The target was a 4-oxalocrotonate tautomerase-like domain-containing protein from Gammaproteobacteria, and the binder was a helical minibinder of 79 residues.

Target sequence: MPVIKIQHSGEPLANDTCSALQQQVTGLIHRVLGKAVPVTAVLISSQPNRQWSVGGDAITHHQSVLMEIYITSGTNSEDEKRLMISEAHSLLEARLGPLVEASYVVIQELAPTDWGYAGVTQEERRRRKAQT

Starting binder: SNNLLGMTEEEYAESAVELFVAKLAAAKKSGERVDEAEMEIYLDEVEENLEHLGLSDERIAALMARARRELQAVVAARQ

In silico complex, binder last:
Amino acid sequence: MPVIKIQHSGEPLANDTCSALQQQVTGLIHRVLGKAVPVTAVLISSQPNRQWSVGGDAITHHQSVLMEIYITSGTNSEDEKRLMISEAHSLLEARLGPLVEASYVVIQELAPTDWGYAGVTQEERRRRKAQT
Amino acid sequence: SNNLLGMTEEEYAESAVELFVAKLAAAKKSGERVDEAEMEIYLDEVEENLEHLGLSDERIAALMARARRELQAVVAARQ
Repeated sequence: MPVIKIQHSGEPLANDTCSALQQQVTGLIHRVLGKAVPVTAVLISSQPNRQWSVGGDAITHHQSVLMEIYITSGTNSEDEKRLMISEAHSLLEARLGPLVEASYVVIQELAPTDWGYAGVTQEERRRRKAQT
Repeated sequence: SNNLLGMTEEEYAESAVELFVAKLAAAKKSGERVDEAEMEIYLDEVEENLEHLGLSDERIAALMARARRELQAVVAARQ
């Protein structure tokens, strides 16, 4: 169910790197947060250095990253989220190389009424199962 | 999709339940309160995902019953 968006500074990733990162993020989300593999979406995009600043200056030598993780609210503990952020940062460094300190992993928790896939909210999916 | 990170459907389904059991054990170790309603939301998402696989309804029901029994044991142990 989770959606992961990864934006990084610099050039687009080589295809093999992109694929490996997508697979490893999917595995990490499953192992740490317990999320479903078949419906985990991972989007990766790049931004030219001149379009990415830290402290008002464009990125130059090391990459910066913004990773957003969207999950249903109430399904993961503070400890699970702490581990996810730490492990995600390490994974990003392993695949992208050194990161500037201002690199972010953000967990966005959404009420079950406020998101879903295939046009159905998570709350409605729960209600449909309760009626069987 | 069919790519389950190299696991068979049965291996993946067992993994999902074992991760839930591990989640309960970690909460107990840390002293974190387990909220039954929140865990049922988590398990509803697990069950929904298992339904994307080629598993029988009977097999999915058995897996979810096991997970819910583990939840009830943890809830009952806290007084």

The site spanned the target's helix around H30, the following loop from G34 to V39, the stretch from G74 to E80, and residues including M1, Y117 and K129. All structures, and all reported gains, losses and ties, were computational estimates rather than measurements.

## Candidate 1: M39K

With the starting design as the baseline, M39K raised predicted affinity. In the binder's second helix, M39 had only grazed target G74, and lysine made no lasting contact. Binder L5 gained packing against target H30, and binder I41 and E45 replaced Y42 against target T75. Binder S15 lost its hydrogen bond to target H30, and binder E38 left target G74. Any benefit was probably indirect. The swap was kept.

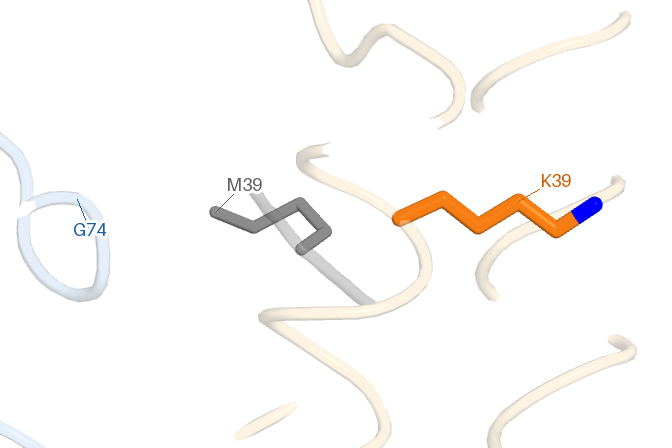
Binder M39K near target G74, with the old side chain gray, the new one orange and target residues blue. Only one of the repeated predictions is pictured each time, with dashes for its possible hydrogen bonds; the discussion ignores those that don't recur across predictions.

## Candidate 2: E48H

The E48H variant was predicted to bind much worse than the running best. E48, in the second helix, had rested against target M1 and hydrogen-bonded to its backbone. Histidine touched target M1, A36, V39 and Y117 but lacked that bond, and binder L5 lost target H30. Wider contact did not compensate, perhaps because an acid better suited the target's amino terminus and nearby basic residues. E48 was retained.

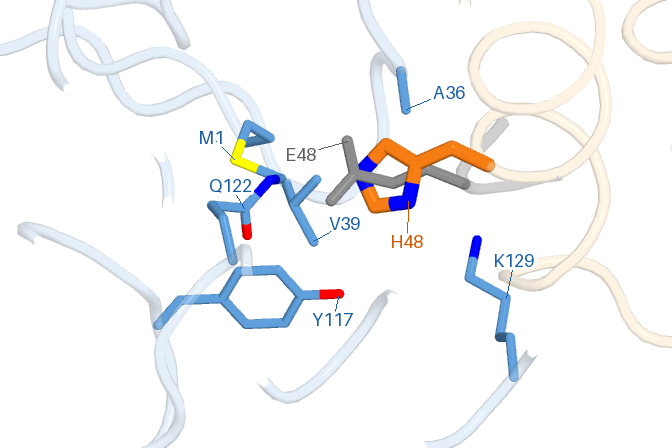
Binder E48H with target M1, A36, V39, Y117, Q122 and K129.

## Candidate 3: K23Y and E51D

For K23Y with E51D, the prediction was a severe impairment. K23, in the first helix, had formed a salt bridge with target E80 and a hydrogen bond to the target's T75 backbone; tyrosine only leaned on E80. In the second helix, the shorter D51 kept the salt bridge to target K129 but lost the hydrogen bond to target Y117. The binder shifted, bringing its E32 and E38 near target D79 and E80, respectively. Repulsion may have contributed, but neither swap could be singled out. Both were dropped.

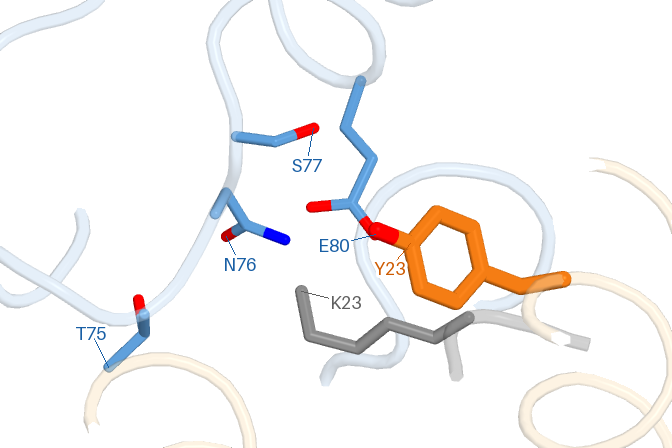
Binder K23Y with target T75, N76, S77 and E80.

## Candidate 4: E45T and H52M

Together, E45T and H52M were expected to weaken binding greatly. Both lay in the second helix. E45 had formed a salt bridge with target K35 and touched T75, whereas the short, neutral threonine merely brushed target G34. Methionine preserved H52's packing on target P38, V39 and Y117 and added A36, but lost the hydrogen bond to Y117. Binder L5 and K23 also lost contacts. Either missing polar anchor could have mattered, and neither swap was kept.

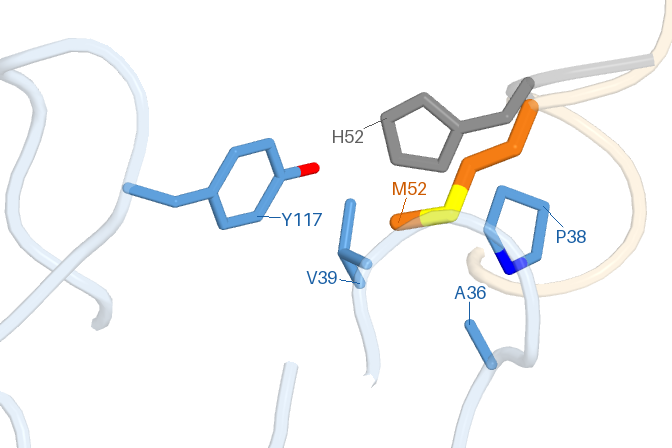
Binder H52M with target A36, P38, V39 and Y117.

## Candidate 5: E38T

The modelled complex bearing E38T was likely tighter than with the running best. Neither residue at this second-helix position touched the target consistently. Binder E45 added packing against target K35, while binder E48 lost its bond to the target's M1 backbone, suggesting that bond was dispensable. Removing an acid near target E80 may have helped, although the contacts did not establish this. E38T was carried forward.

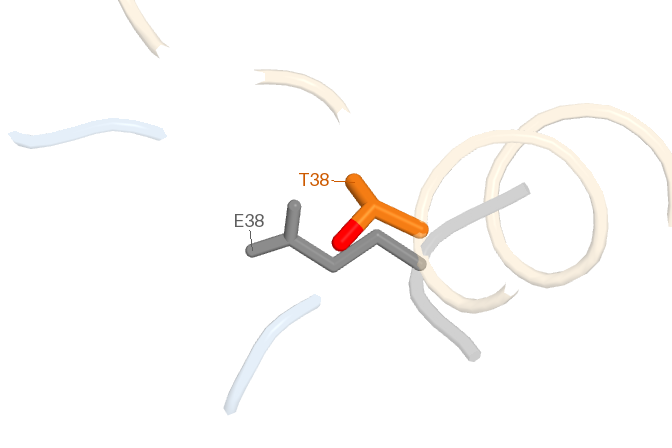
Binder E38T, with no target residue close enough to draw.

## Candidate 6: L5Y, L19E, E45Q and E47D

Relative to the running best, L5Y, L19E, E45Q and E47D sharply lowered predicted affinity. L5, in the binder's opening loop, had covered target T26, G27, H30 and V37; tyrosine reached only G27, hydrogen-bonding to its backbone. In the first helix, L19 had lain against target H30 and R31, which glutamate scarcely touched. In the second, Q45 reduced the salt bridge with target K35 to a hydrogen bond, while D47 gained a salt bridge with target K129. Lost hydrophobic packing and weaker pairing with K35 plausibly outweighed the new bonds. All four were discarded.

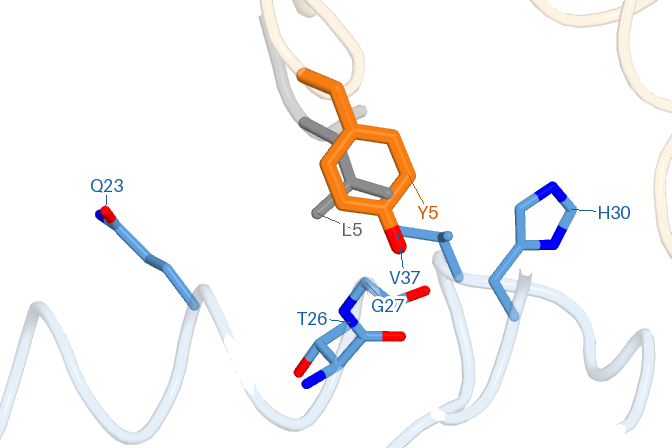
Binder L5Y with target Q23, T26, G27, H30 and V37.

## Candidate 7: A16V and K23M

The variant with A16V and K23M, both in the first helix, was computed to bind better. V16 lightly touched target H30, where alanine had made no steady contact. M23 gave up lysine's bonds to target T75 and E80 and settled against target L33 and G34. Binder F20 also reached target G34, binder E32 met target D79, and binder Y42 hydrogen-bonded to target E80.

The K23 salt bridge was therefore not essential in the model. A flexible nonpolar chain may have fitted this loop better than the earlier tyrosine, though neither was tested alone. Both swaps were kept.

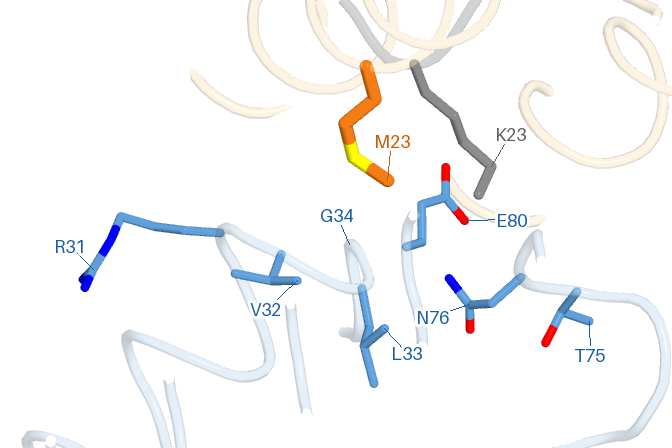
Binder K23M with target R31, V32, L33, G34, T75, N76 and E80.

## Candidate 8: S15H and A22G

S15H with A22G gave a probable improvement in predicted binding. Both lay in the first helix. S15 no longer had a stable target contact, whereas the longer histidine both packed against target H30 and hydrogen-bonded to it. Position 22 stayed clear of the target as alanine or glycine. The histidine pairing was the more evident explanation, but it was not isolated. Both swaps entered the running best.

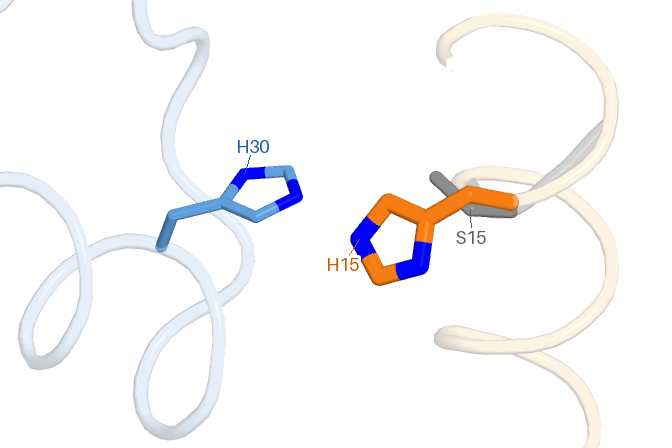
Binder S15H with target H30.

## Candidate 9: N49E

N49E was expected to weaken binding drastically. N49, in the second helix, had hydrogen-bonded to the target's G34 backbone and packed against A36. With glutamate, no reliable binding arrangement was found. Asparagine's amide can donate a hydrogen bond to a backbone carbonyl, which a charged glutamate cannot, and the extra length and charge may also have fitted poorly against the loop. N49 was retained.

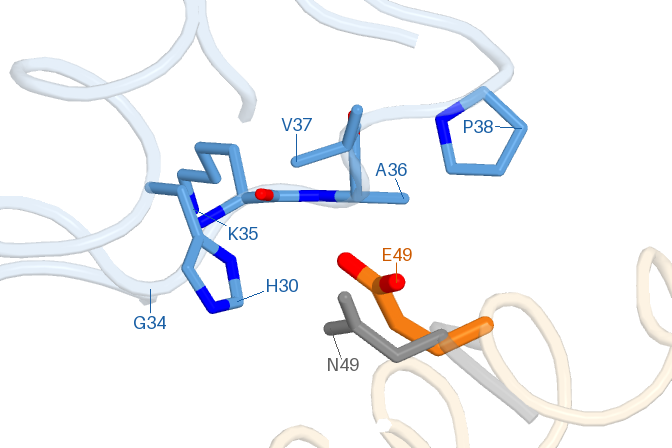
Binder N49E with target H30, G34, K35, A36, V37 and P38.

## Candidate 10: Q72E

The modelled complex bearing Q72E was likely no different in strength from the running best. This position in the binder's third helix made no persistent target contact as either residue, so the added charge apparently had nothing to attract or repel. The running best was unchanged.

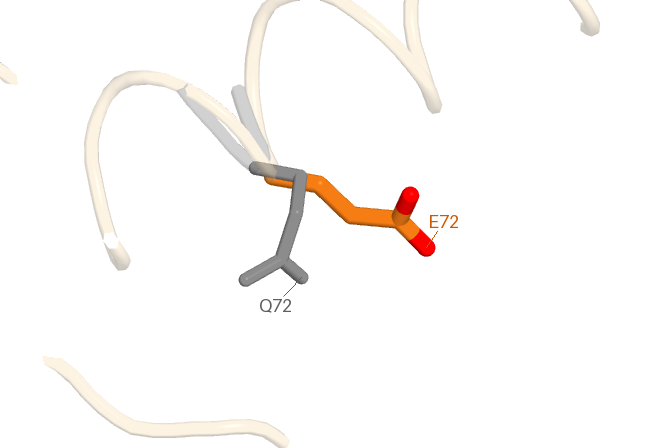
Binder Q72E, with no target residue within drawing range.

## Candidate 11: A37Q

Against the running best, A37Q kept predicted affinity near baseline. Although it lay in the second helix, which carried much of the interface, neither alanine nor the longer, polar glutamine engaged the target. The swap was not adopted.

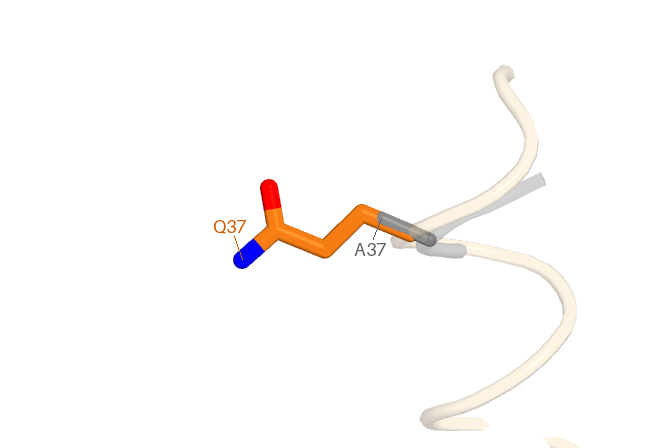
Binder A37Q, with no target residue near enough to show.

## Candidate 12: K28D and N49E

The variant with K28D and N49E was predicted to bind far worse. K28, in the loop after the first helix, had no steady target contact, while N49 had held the target's G34 backbone and A36. Again, the binder could not be placed with confidence. N49E alone had done the same, so K28D offered no evident rescue and its own effect remained unknown. Both were dropped.

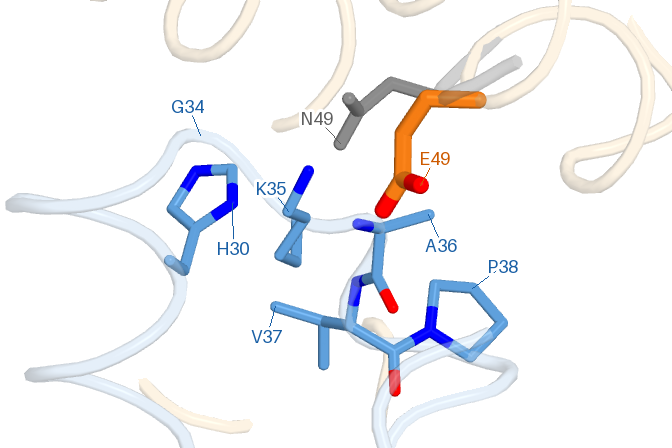
Binder N49E, overlaid on the running best's pose, with target H30, G34, K35, A36, V37 and P38.

## Candidate 13: A37Q and D57E

A37Q with D57E was a probable wash in predicted binding. Position 37 again stayed off the target, and D57E lengthened an acid in the third helix without changing its charge or creating a contact. Neither swap was carried forward.

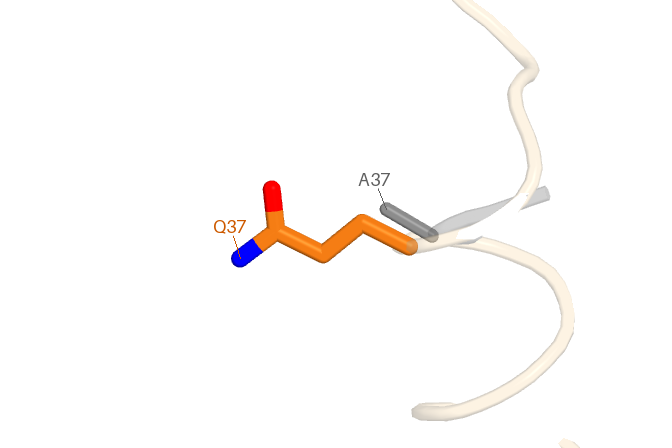
Binder A37Q, with no target residue close enough to appear.

## Candidate 14: A26L, V34S, A37Q and Q72E

Combined, A26L, V34S, A37Q and Q72E were expected to strengthen binding. None of these positions held a steady target contact before or after. In the loop joining the first two helices, however, binder R33 gained packing on target S77, and binder E32 moved from target D79 to the similarly acidic E78.

A37Q and Q72E had each been neutral alone. This suggested that A26L in the first helix, V34S in the loop, or the combination had repositioned the loop. All four were kept.

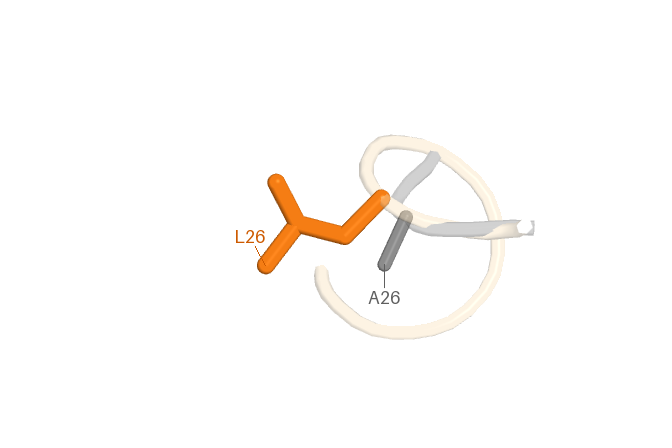
Binder A26L, with no target residue near enough to draw.

## Candidate 15: S1N, Y12M, E32R and R33H

The modelled complex bearing S1N, Y12M, E32R and R33H was likely looser than with the running best. The binder's first residue stayed out of contact. Y12, in the first helix, had packed on target H30 and V37 and hydrogen-bonded to the V37 backbone; methionine only skimmed them.

In the binder's loop, E32 and R33 had both touched target S77, with E32 bonded to the target's E78 backbone and R33 salt-bridged to target E80. Neither replacement held on, even though R32 removed a like-charge pairing. Binder L4 and L5 also lost packing. The losses could not be apportioned, and the swaps were discarded.

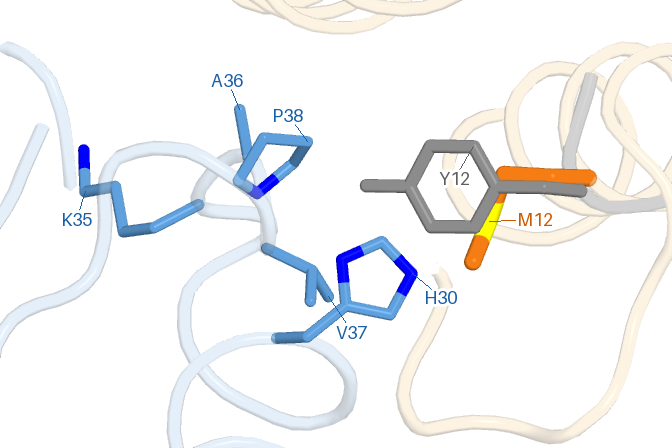
Binder Y12M with target H30, K35, A36, V37 and P38.

## Candidate 16: N2E, Y12F, L19M and E32L

Compared with the running best, N2E, Y12F, L19M and E32L lowered predicted affinity. Position 2, in the opening loop, remained off the target. F12 preserved packing on target H30 and V37 but lacked the hydroxyl for the backbone bond. M19 kept target H30 and lost R31. L32 gave up target S77 and the bond to the E78 backbone, which it hardly touched. Any of these losses could have contributed, and none of the swaps was kept.

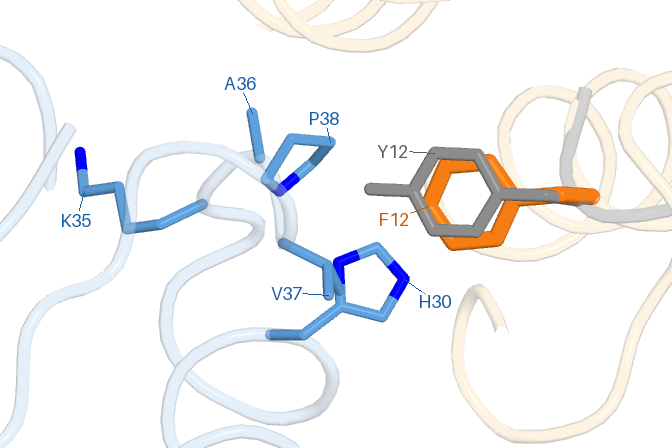
Binder Y12F with target H30, K35, A36, V37 and P38.

## The final design

Candidate 14 was the overall best, with a confidently modelled interface and much better predicted binding than the start. It carried S15H, A16V, A22G, K23M, A26L, V34S, A37Q, E38T, M39K and Q72E.

Final binder: SNNLLGMTEEEYAEHVVELFVGMLALAKKSGERSDEQTKEIYLDEVEENLEHLGLSDERIAALMARARRELEAVVAARQ

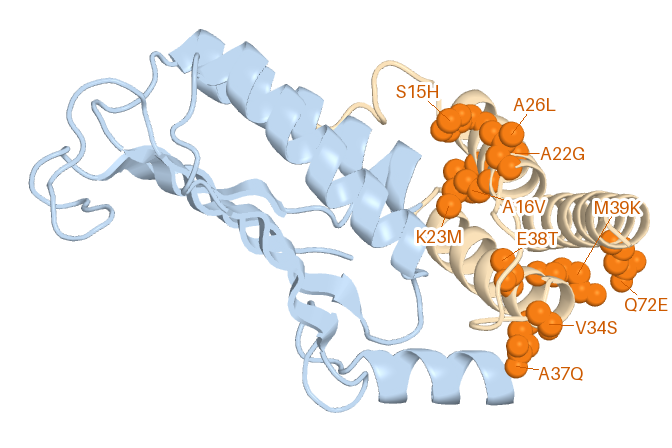
The final complex, with the target pale blue, the binder pale orange and side chains differing from the start as orange spheres.

## What the predictions favored

Around target H30 and V37, the predictions favored leucines at binder positions 5 and 19, with Y12 and H15 supplying both rings and hydrogen bonds. Binder L4 covered target P38, and F20 lay against target G34. Methionine at binder position 23 was compatible with better predicted binding.

Along the second helix, they favored a short amide, N49, against the target's G34 backbone, and the acidic E45 opposite target K35. Binder E47, E48 and E51 gathered around target K129, while binder H52 packed on target P38, V39 and Y117 and hydrogen-bonded to Y117. Binder E32, R33 and Y42 provided polar partners for the target's stretch from S77 to E80.

The clearest swaps to avoid were N49E and E48H, each strongly unfavorable alone. Combinations that removed the L5 and L19 packing, the Y12 hydroxyl, the E45 charge or the loop's polar contacts also fared worse, though individual responsibility was unresolved. Binder positions 37, 57 and 72 tolerated the swaps tried, while M39K and E38T showed that residues with little or no target contact could still improve predicted binding.